# Shaping a minibinder for bat CEACAM1

The starting design is a 68-residue helical minibinder that lies against the strands and loops of its target, carcinoembryonic antigen-related cell adhesion molecule 1 (CEACAM1) from microbats. All structures and binding effects described here come from computation, and none has been measured in a laboratory.

Target: MESLSAPVGRGPVPWNWLLLAVSLLNFWSLPTTAQLAIVSTNATEGQDVILRIRNKPPNVRGFMWYRGEEANYKHNIARLGMLQGHRPGPEHSGREQINFDGSLLIKNVTVKDTGIYTIVVYLPDSKKEIGFGRLNVYGE

Starting design: SDDDESVEELPDRLIHIFFSAGAGDAAALARAERLLRRLARKSDDPDLVRFAEQNFRDAFFDPAAQSQ

Modelled complex:
Amino acid sequence: MESLSAPVGRGPVPWNWLLLAVSLLNFWSLPTTAQLAIVSTNATEGQDVILRIRNKPPNVRGFMWYRGEEANYKHNIARLGMLQGHRPGPEHSGREQINFDGSLLIKNVTVKDTGIYTIVVYLPDSKKEIGFGRLNVYGE
Amino acid sequence: SDDDESVEELPDRLIHIFFSAGAGDAAALARAERLLRRLARKSDDPDLVRFAEQNFRDAFFDPAAQSQ
Repeated sequence: MESLSAPVGRGPVPWNWLLLAVSLLNFWSLPTTAQLAIVSTNATEGQDVILRIRNKPPNVRGFMWYRGEEANYKHNIARLGMLQGHRPGPEHSGREQINFDGSLLIKNVTVKDTGIYTIVVYLPDSKKEIGFGRLNVYGE
Repeated sequence: SDDDESVEELPDRLIHIFFSAGAGDAAALARAERLLRRLARKSDDPDLVRFAEQNFRDAFFDPAAQSQ
């Protein structure tokens, strides 16, 4: 028969609460290198802007950029395949180009370009990663 | 079954094949063609189908298409 040795939670400072507190503190210090993201960016109308990405994984086979919070094909701005080249998507306005490092150039931005953007990077072995970021374009 | 897949997932799966396929990869071509036929059958968006067909052509037939 298993014996129930002393349950945690008795004493001046319950041990399980200390473990919870330490776990919450470690949550705030989680590593920053694992998560693909778009660097949030501010710009003024008329400028060319580059939306850069952070934490790009190695061996990327292609990039898909989307307008909005979802990787929906209908909101695809463009794609860049490392072997297949650059192609526009349904949301492409003629002002966008994906650089080989995966960043998105948007020429001559307007306030309508303000919003959330989504990046998907396609990797070997049927893997992909998704990242998000915001562009704010201000009028004068 | 395969017909239970969301029509919204098919373009992403096609794009994954297009980015992953090497030249002359007959299995990837056949798989992409099957997914294209399913997309055309299930989608009510002809622009989506045309973009997927363009991706298919770019991936397997003319990846270095000339600038126009």

On the binder's first helix, I15 and F19 lie against the target's M64 and Y122, H16 meets its Y122, S126 and K127, and D12 forms a salt bridge with its K128. On the third helix, L48 and F51 touch the target's Y73. Farther along, binder residues N55 and D58 engage the target's R79.

## The first helix and the loop after it

What happens with I15L, which shifts a side-chain branch in the binder's first helix?

Result: Predicted affinity increases. Isoleucine touches the target's M64, Y73 and Y122, while leucine keeps only M64 and Y122. The contacts alone do not explain the gain, though leucine generally suits a helix better. This variant becomes the best design so far.

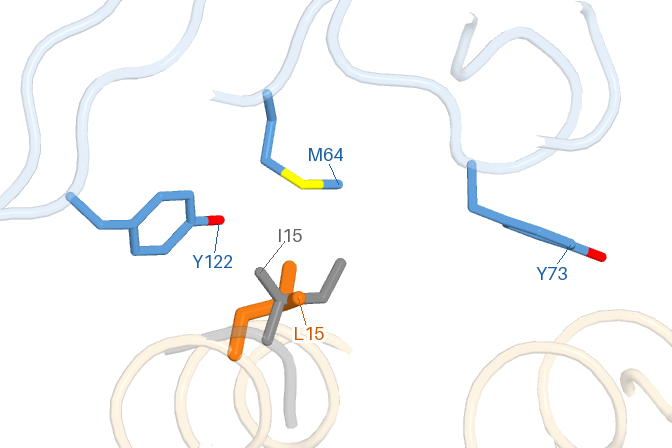
I15L beside the target's M64, Y73 and Y122, with the old side chain in gray, the new one in orange and target residues in blue. The close-ups each come from a single predicted structure, whose polar contacts are dashed; the discussion ignores those that don't recur across predictions.

How does F19V+D47F fare, removing a ring from the first helix and adding one to the third?

Result: Predicted affinity decreases sharply, and no reliable bound structure emerges. F19 had nestled among the target's R61, G62, M64, R79, G81 and Y122, while D47 touched its Y73. Valine is probably too short for the F19 site, but either substitution could contribute. Both are dropped.

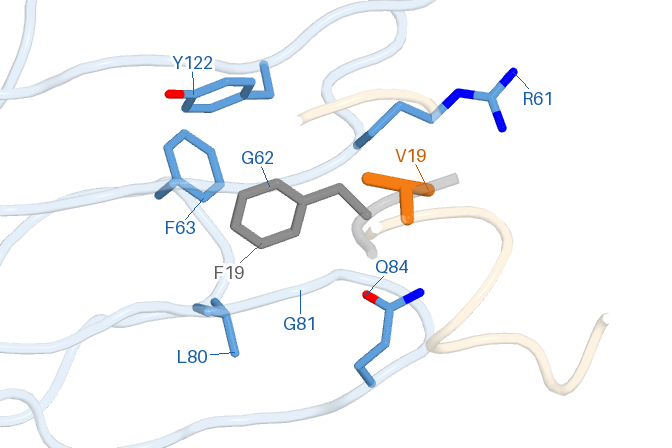
F19V, laid onto the earlier design's pose, near the target's R61, G62, G81 and Y122.

Does A21S, a hydroxyl added just past the first helix, make a difference?

Result: It is predicted to diminish binding, so alanine stays. Either residue hydrogen-bonds to the target's Q84 through the backbone. Elsewhere, contacts shift: binder D58 loses its salt bridge to the target's R79, for example, while D45 gains one to its K74. Nothing at position 21 itself explains the decline.

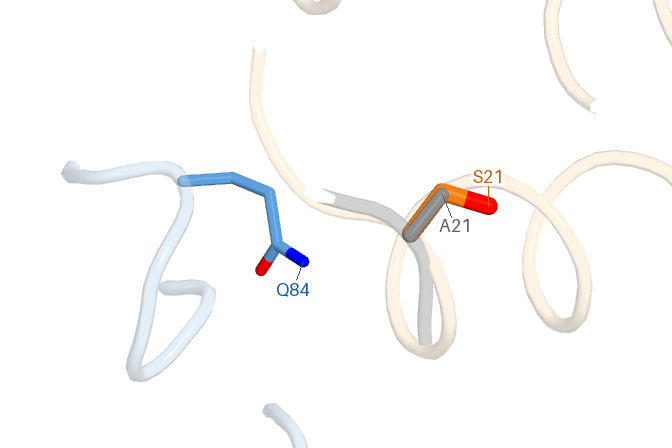
A21S next to the target's Q84.

Can a nonaromatic hydrophobic residue serve at position 19, as in F19L?

Result: Predicted affinity decreases steeply, and F19 is kept. Leucine still reaches the target's G62, M64, R79 and Y122, but loses R61, G81 and the backbone hydrogen bond to Q84. Glycines leave a strand's surface exposed, and a flat ring likely covers it better than a branched chain does.

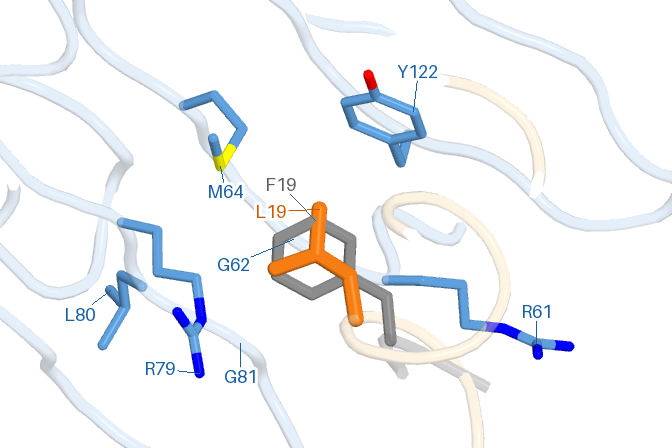
F19L among the target's R61, G62, M64, R79, G81 and Y122.

What about a larger ring, F19W?

Result: This substitution is predicted to diminish binding severely and is discarded. The complex cannot be modelled with confidence. Tryptophan may be too bulky for the space between the target's M64, R79 and Y122, which suggests that size matters as well as aromatic character.

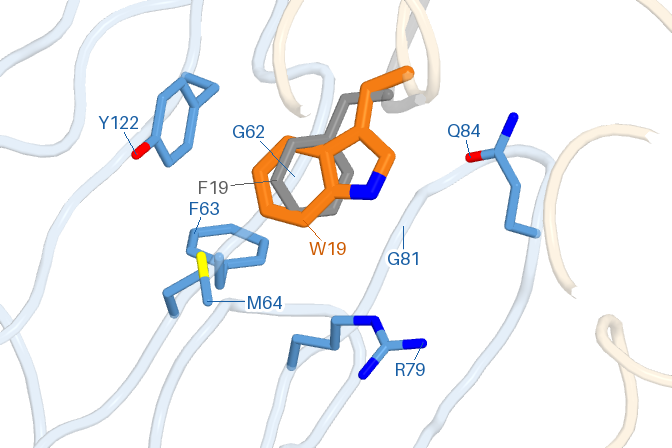
F19W with the target's G62, M64, R79, G81 and Y122.

## Both helices together

What follows from A21H+F51L, in the binder's loop and third helix?

Result: Predicted affinity decreases greatly, and neither substitution is kept. H21 preserves the backbone bond to the target's Q84. L51 still touches the target's Y73 and P90 but exchanges N76 for K74, and binder residues D45, D47 and L48 lose interactions with Y73 as N55 gains some. Rearrangement around that tyrosine may be the cost, though the histidine cannot be ruled out.

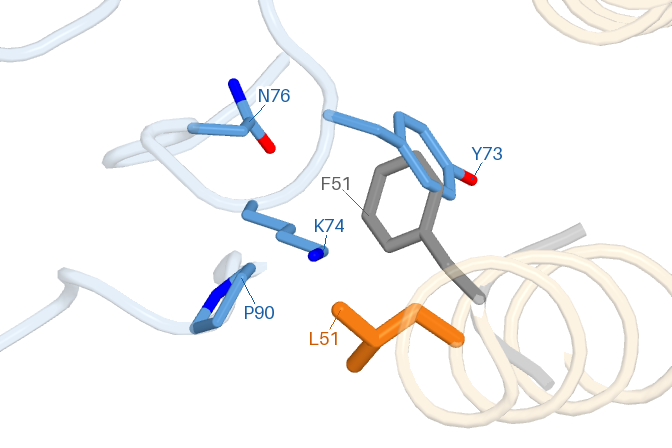
F51L near the target's Y73, K74, N76 and P90.

How does the end of the first helix take H16M+S20K+A21L?

Result: The trio is predicted to diminish binding drastically, leaves no dependable pose and is set aside. H16 had rested against the target's Y122, S126 and K127, and S20 had only grazed its R61. Lysine could be repelled by that arginine, and leucine could crowd the target's Q84, but the effects cannot be separated.

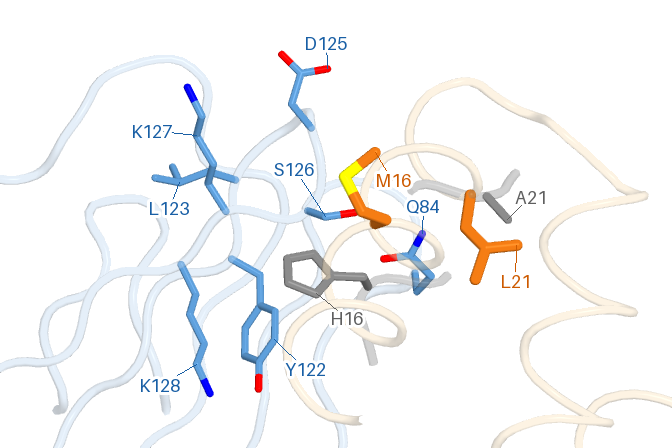
H16M and A21L, laid onto the earlier design's pose, near the target's Q84, Y122, S126 and K127.

What does F18Y+R41E+A52Y do, with one substitution in each helix?

Result: It is predicted to boost binding. F18 offered only a backbone bond to the target's Q84. Y18 keeps that bond, lies against Q84 and R79, and hydrogen-bonds to R79. Y52 reaches the target's Y73, which alanine did not, while position 41 stays clear of the target. The tyrosines plausibly help, although none of the substitutions is tested alone. All three join I15L in the best design so far.

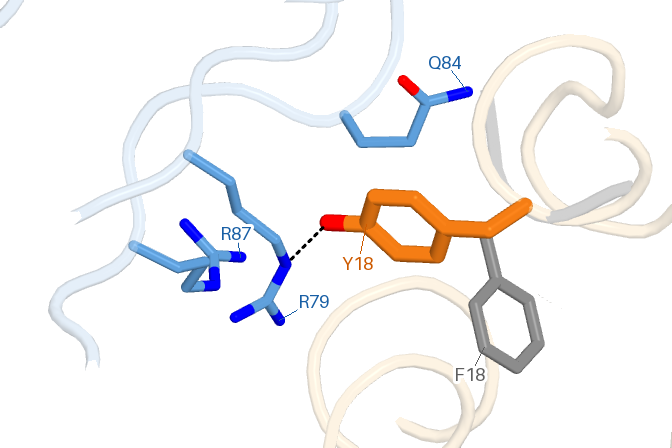
F18Y beside the target's R79, Q84 and R87.

And L48E+N55V, making one third-helix position charged and another nonpolar?

Result: Predicted affinity increases, and both are carried forward. E48 contacts the target's Y73 just as leucine did. V55 gives up asparagine's hydrogen bond to the target's R79 but still rests against it, and binder S20 now packs against the target's R61. Arginine's hydrocarbon stem can suit a nonpolar neighbor, but the contacts do not show which substitution is responsible.

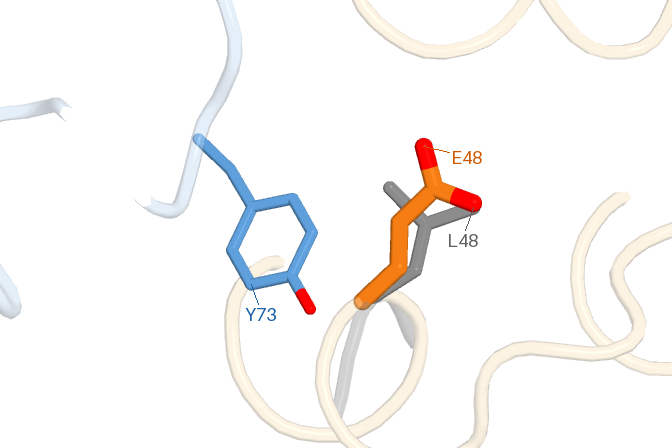
L48E beside the target's Y73.

## The edges of the interface

What comes of D12E+S20A+A21S, at opposite ends of the first helix?

Result: Predicted affinity is essentially unchanged, so the variant is not adopted. E12 keeps the salt bridge to the target's K128 but loses the hydrogen bond to its Y122. A20 still touches the target's R61, without serine's hydrogen bond, and S21 retains the backbone bond to its Q84. The lost bonds appear dispensable in this combination.

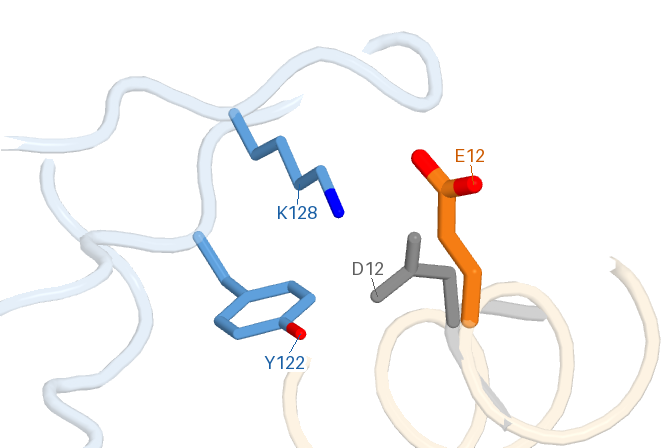
D12E with the target's Y122 and K128.

Does D12E+A23P+S67A, which also alters the binder's loops, behave differently?

Result: Predicted binding holds level, and the best design so far stands. Here E12 keeps both the bond to the target's Y122 and the bridge to its K128. Positions 23 and 67 have no lasting contact with the target before or after.

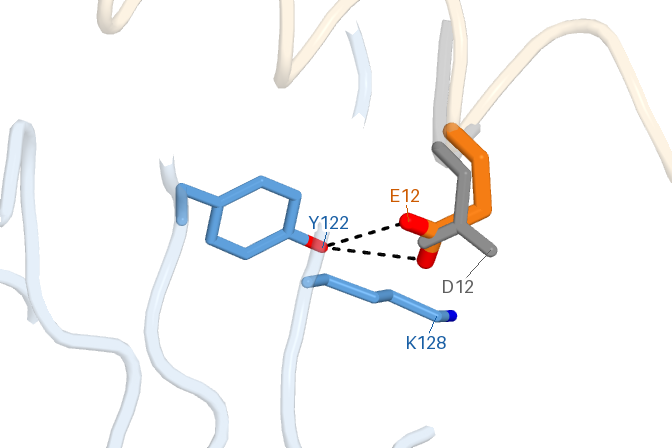
D12E near the target's Y122 and K128.

What does D12E do alone?

Result: Predicted affinity barely moves, and D12 stays. Glutamate reproduces aspartate's interactions with the target's Y122 and K128, probably because a flexible lysine can meet an acid of either length.

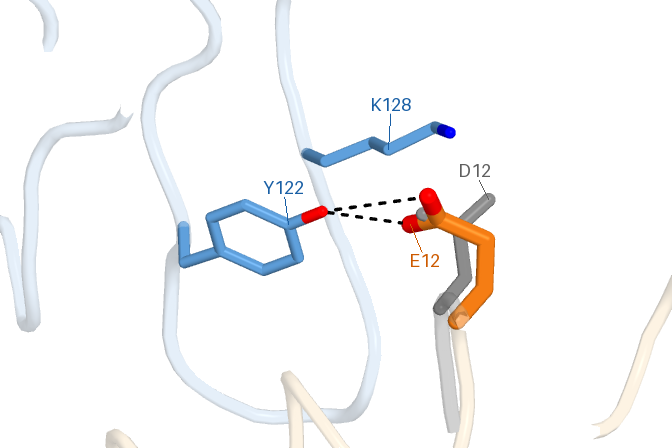
D12E facing the target's Y122 and K128.

How about A23P+V55L+A59V, which enlarges side chains in the third helix and two loops?

Result: There is no appreciable change in predicted affinity, and none is retained. L55 lies against the target's R79 as valine did, V59 newly touches its Q84, and P23 stays off the interface. Position 55 seems to accept either nonpolar residue.

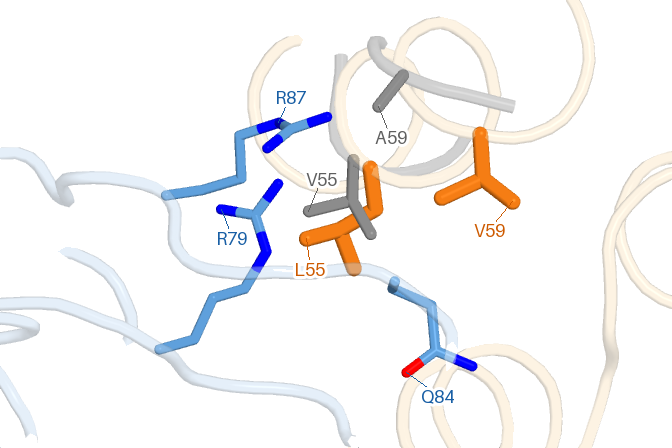
V55L and A59V near the target's R79, Q84 and R87.

What is the effect of the pair D12E+A21S?

Result: Predicted binding stays about the same, so the pair is left behind. Both positions keep their contacts. Binder D58 gains a salt bridge to the target's R87 while S20 loses its packing against R61, with no evident net benefit.

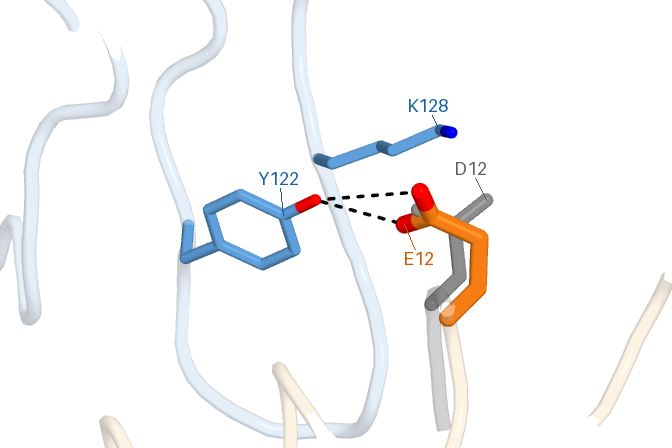
D12E alongside the target's Y122 and K128.

## The aromatic residues

Can F19M+Y52E+F60Y, with a flexible chain at position 19, hold the interface?

Result: Predicted affinity decreases dramatically, no trustworthy pose is found, and the variant is rejected. Methionine lacks the flat face that F19 sets against the target's G62 and G81. Y52E also removes a ring from the target's Y73, whereas F60 had no stable contact. The loss fits the other position 19 results but cannot be assigned to methionine alone.

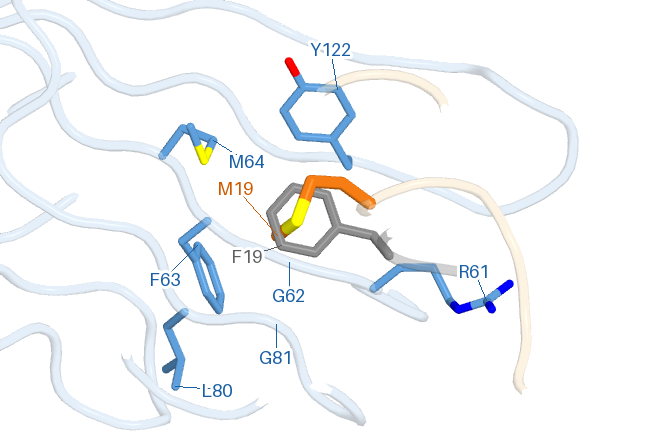
F19M among the target's R61, G62, M64, G81 and Y122.

What if Y18E+F19H+F51L replaces three aromatic residues at once?

Result: The combination is predicted to diminish binding heavily and is not kept. Its bound structure is uncertain. It removes Y18's ring from the target's R79 and Q84, removes F51's from its Y73 and P90, and puts a smaller, polar ring beside its M64. Any of these could matter.

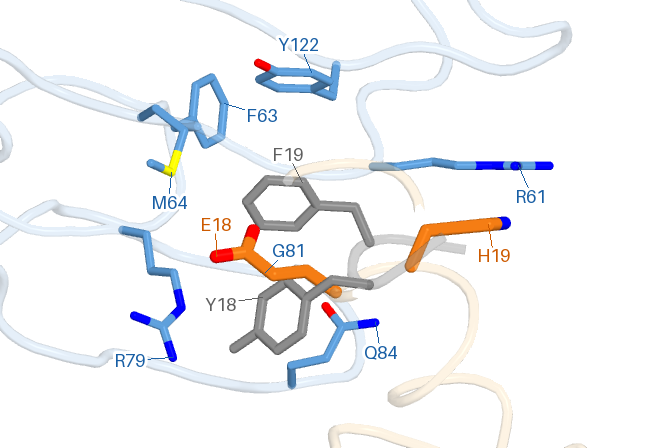
F19H and Y18E, laid onto the earlier design's pose, near the target's M64, R79, Q84 and Y122.

## Around the target's Q84 and R79

Does A59V, in the loop after the third helix, matter by itself?

Result: Predicted affinity remains much as it was, and A59 stays. Valine adds a contact with the target's Q84, while binder S20 loses packing against its R61. An added contact need not improve a design.

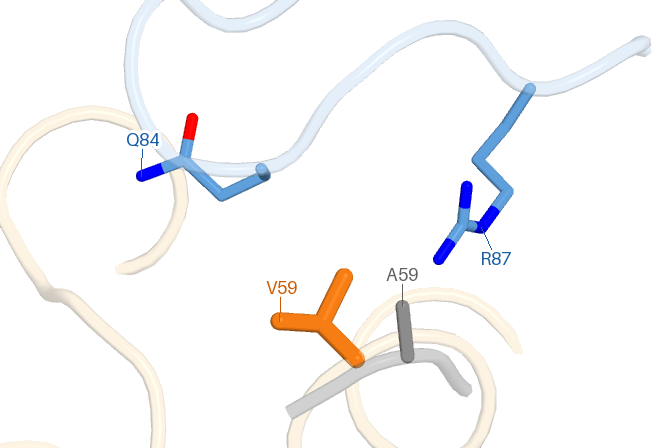
A59V near the target's Q84 and R87.

How does A21S fare alone in the present background?

Result: It is predicted to leave binding about the same and is not taken up. The backbone bond to the target's Q84 persists. The same substitution hurt an earlier design, so its effect may depend on the surrounding sequence.

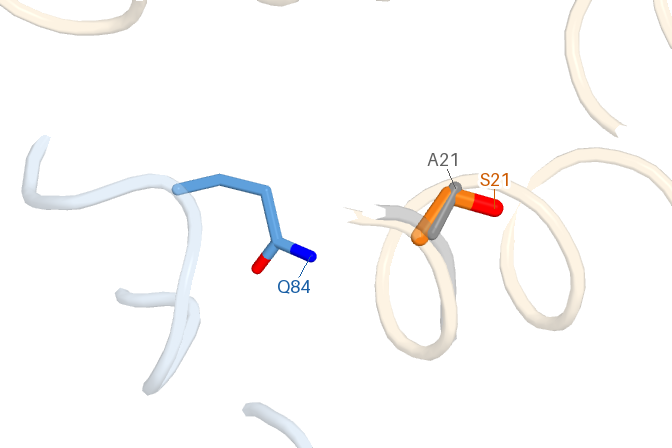
A21S beside the target's Q84.

What does a negative charge in the third helix bring, with V55E?

Result: Predicted affinity decreases, and valine stays. E55 forms a salt bridge with the target's R79, but binder D58 loses its own bridge to that residue. The two acids may compete for one arginine and repel each other.

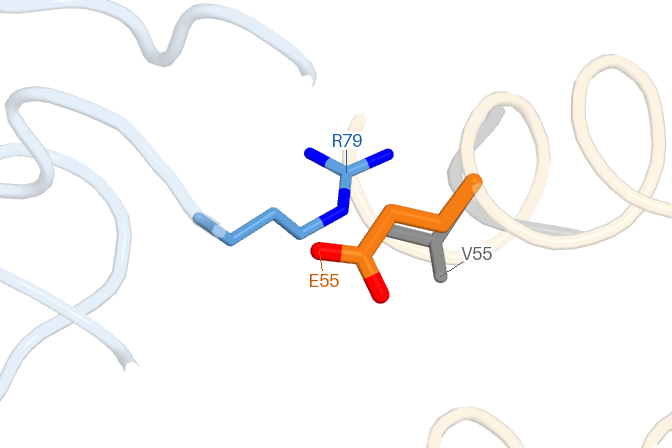
V55E beside the target's R79.

## What the target favors

The best design overall carries I15L+F18Y+R41E+L48E+A52Y+N55V. Its interface is modelled with confidence, and its predicted affinity is far higher than that of the starting design.

Final design: SDDDESVEELPDRLLHIYFSAGAGDAAALARAERLLRRLAEKSDDPDEVRFYEQVFRDAFFDPAAQSQ

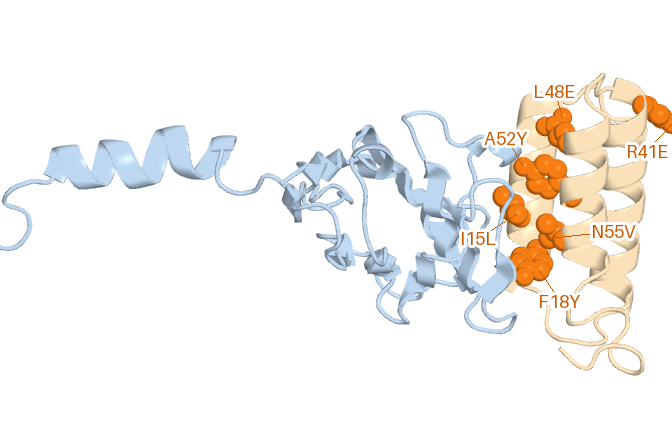
The final complex, with the target in pale blue, the binder in pale orange and side chains that differ from the start as orange spheres.

Above all, the predictions favor phenylalanine at binder position 19, covering the target's G62 and G81 between M64, R79 and Y122. Beside it, they prefer leucine to isoleucine at 15. The best design also sets Y18 against the target's R79 and Q84, H16 against its S126 loop, and F51 and Y52 against its Y73, though these residues were tested only in combinations.

The target's R79 appears best served by nonpolar valine or leucine at 55, with D58 supplying the charge. Either acid at 12 pairs with the target's K128, and modest changes at 23, 59 and 67 make little predicted difference. The predictions argue against replacing F19 with a smaller or larger residue, against a second acid at 55, and against combinations that remove H16 or F51.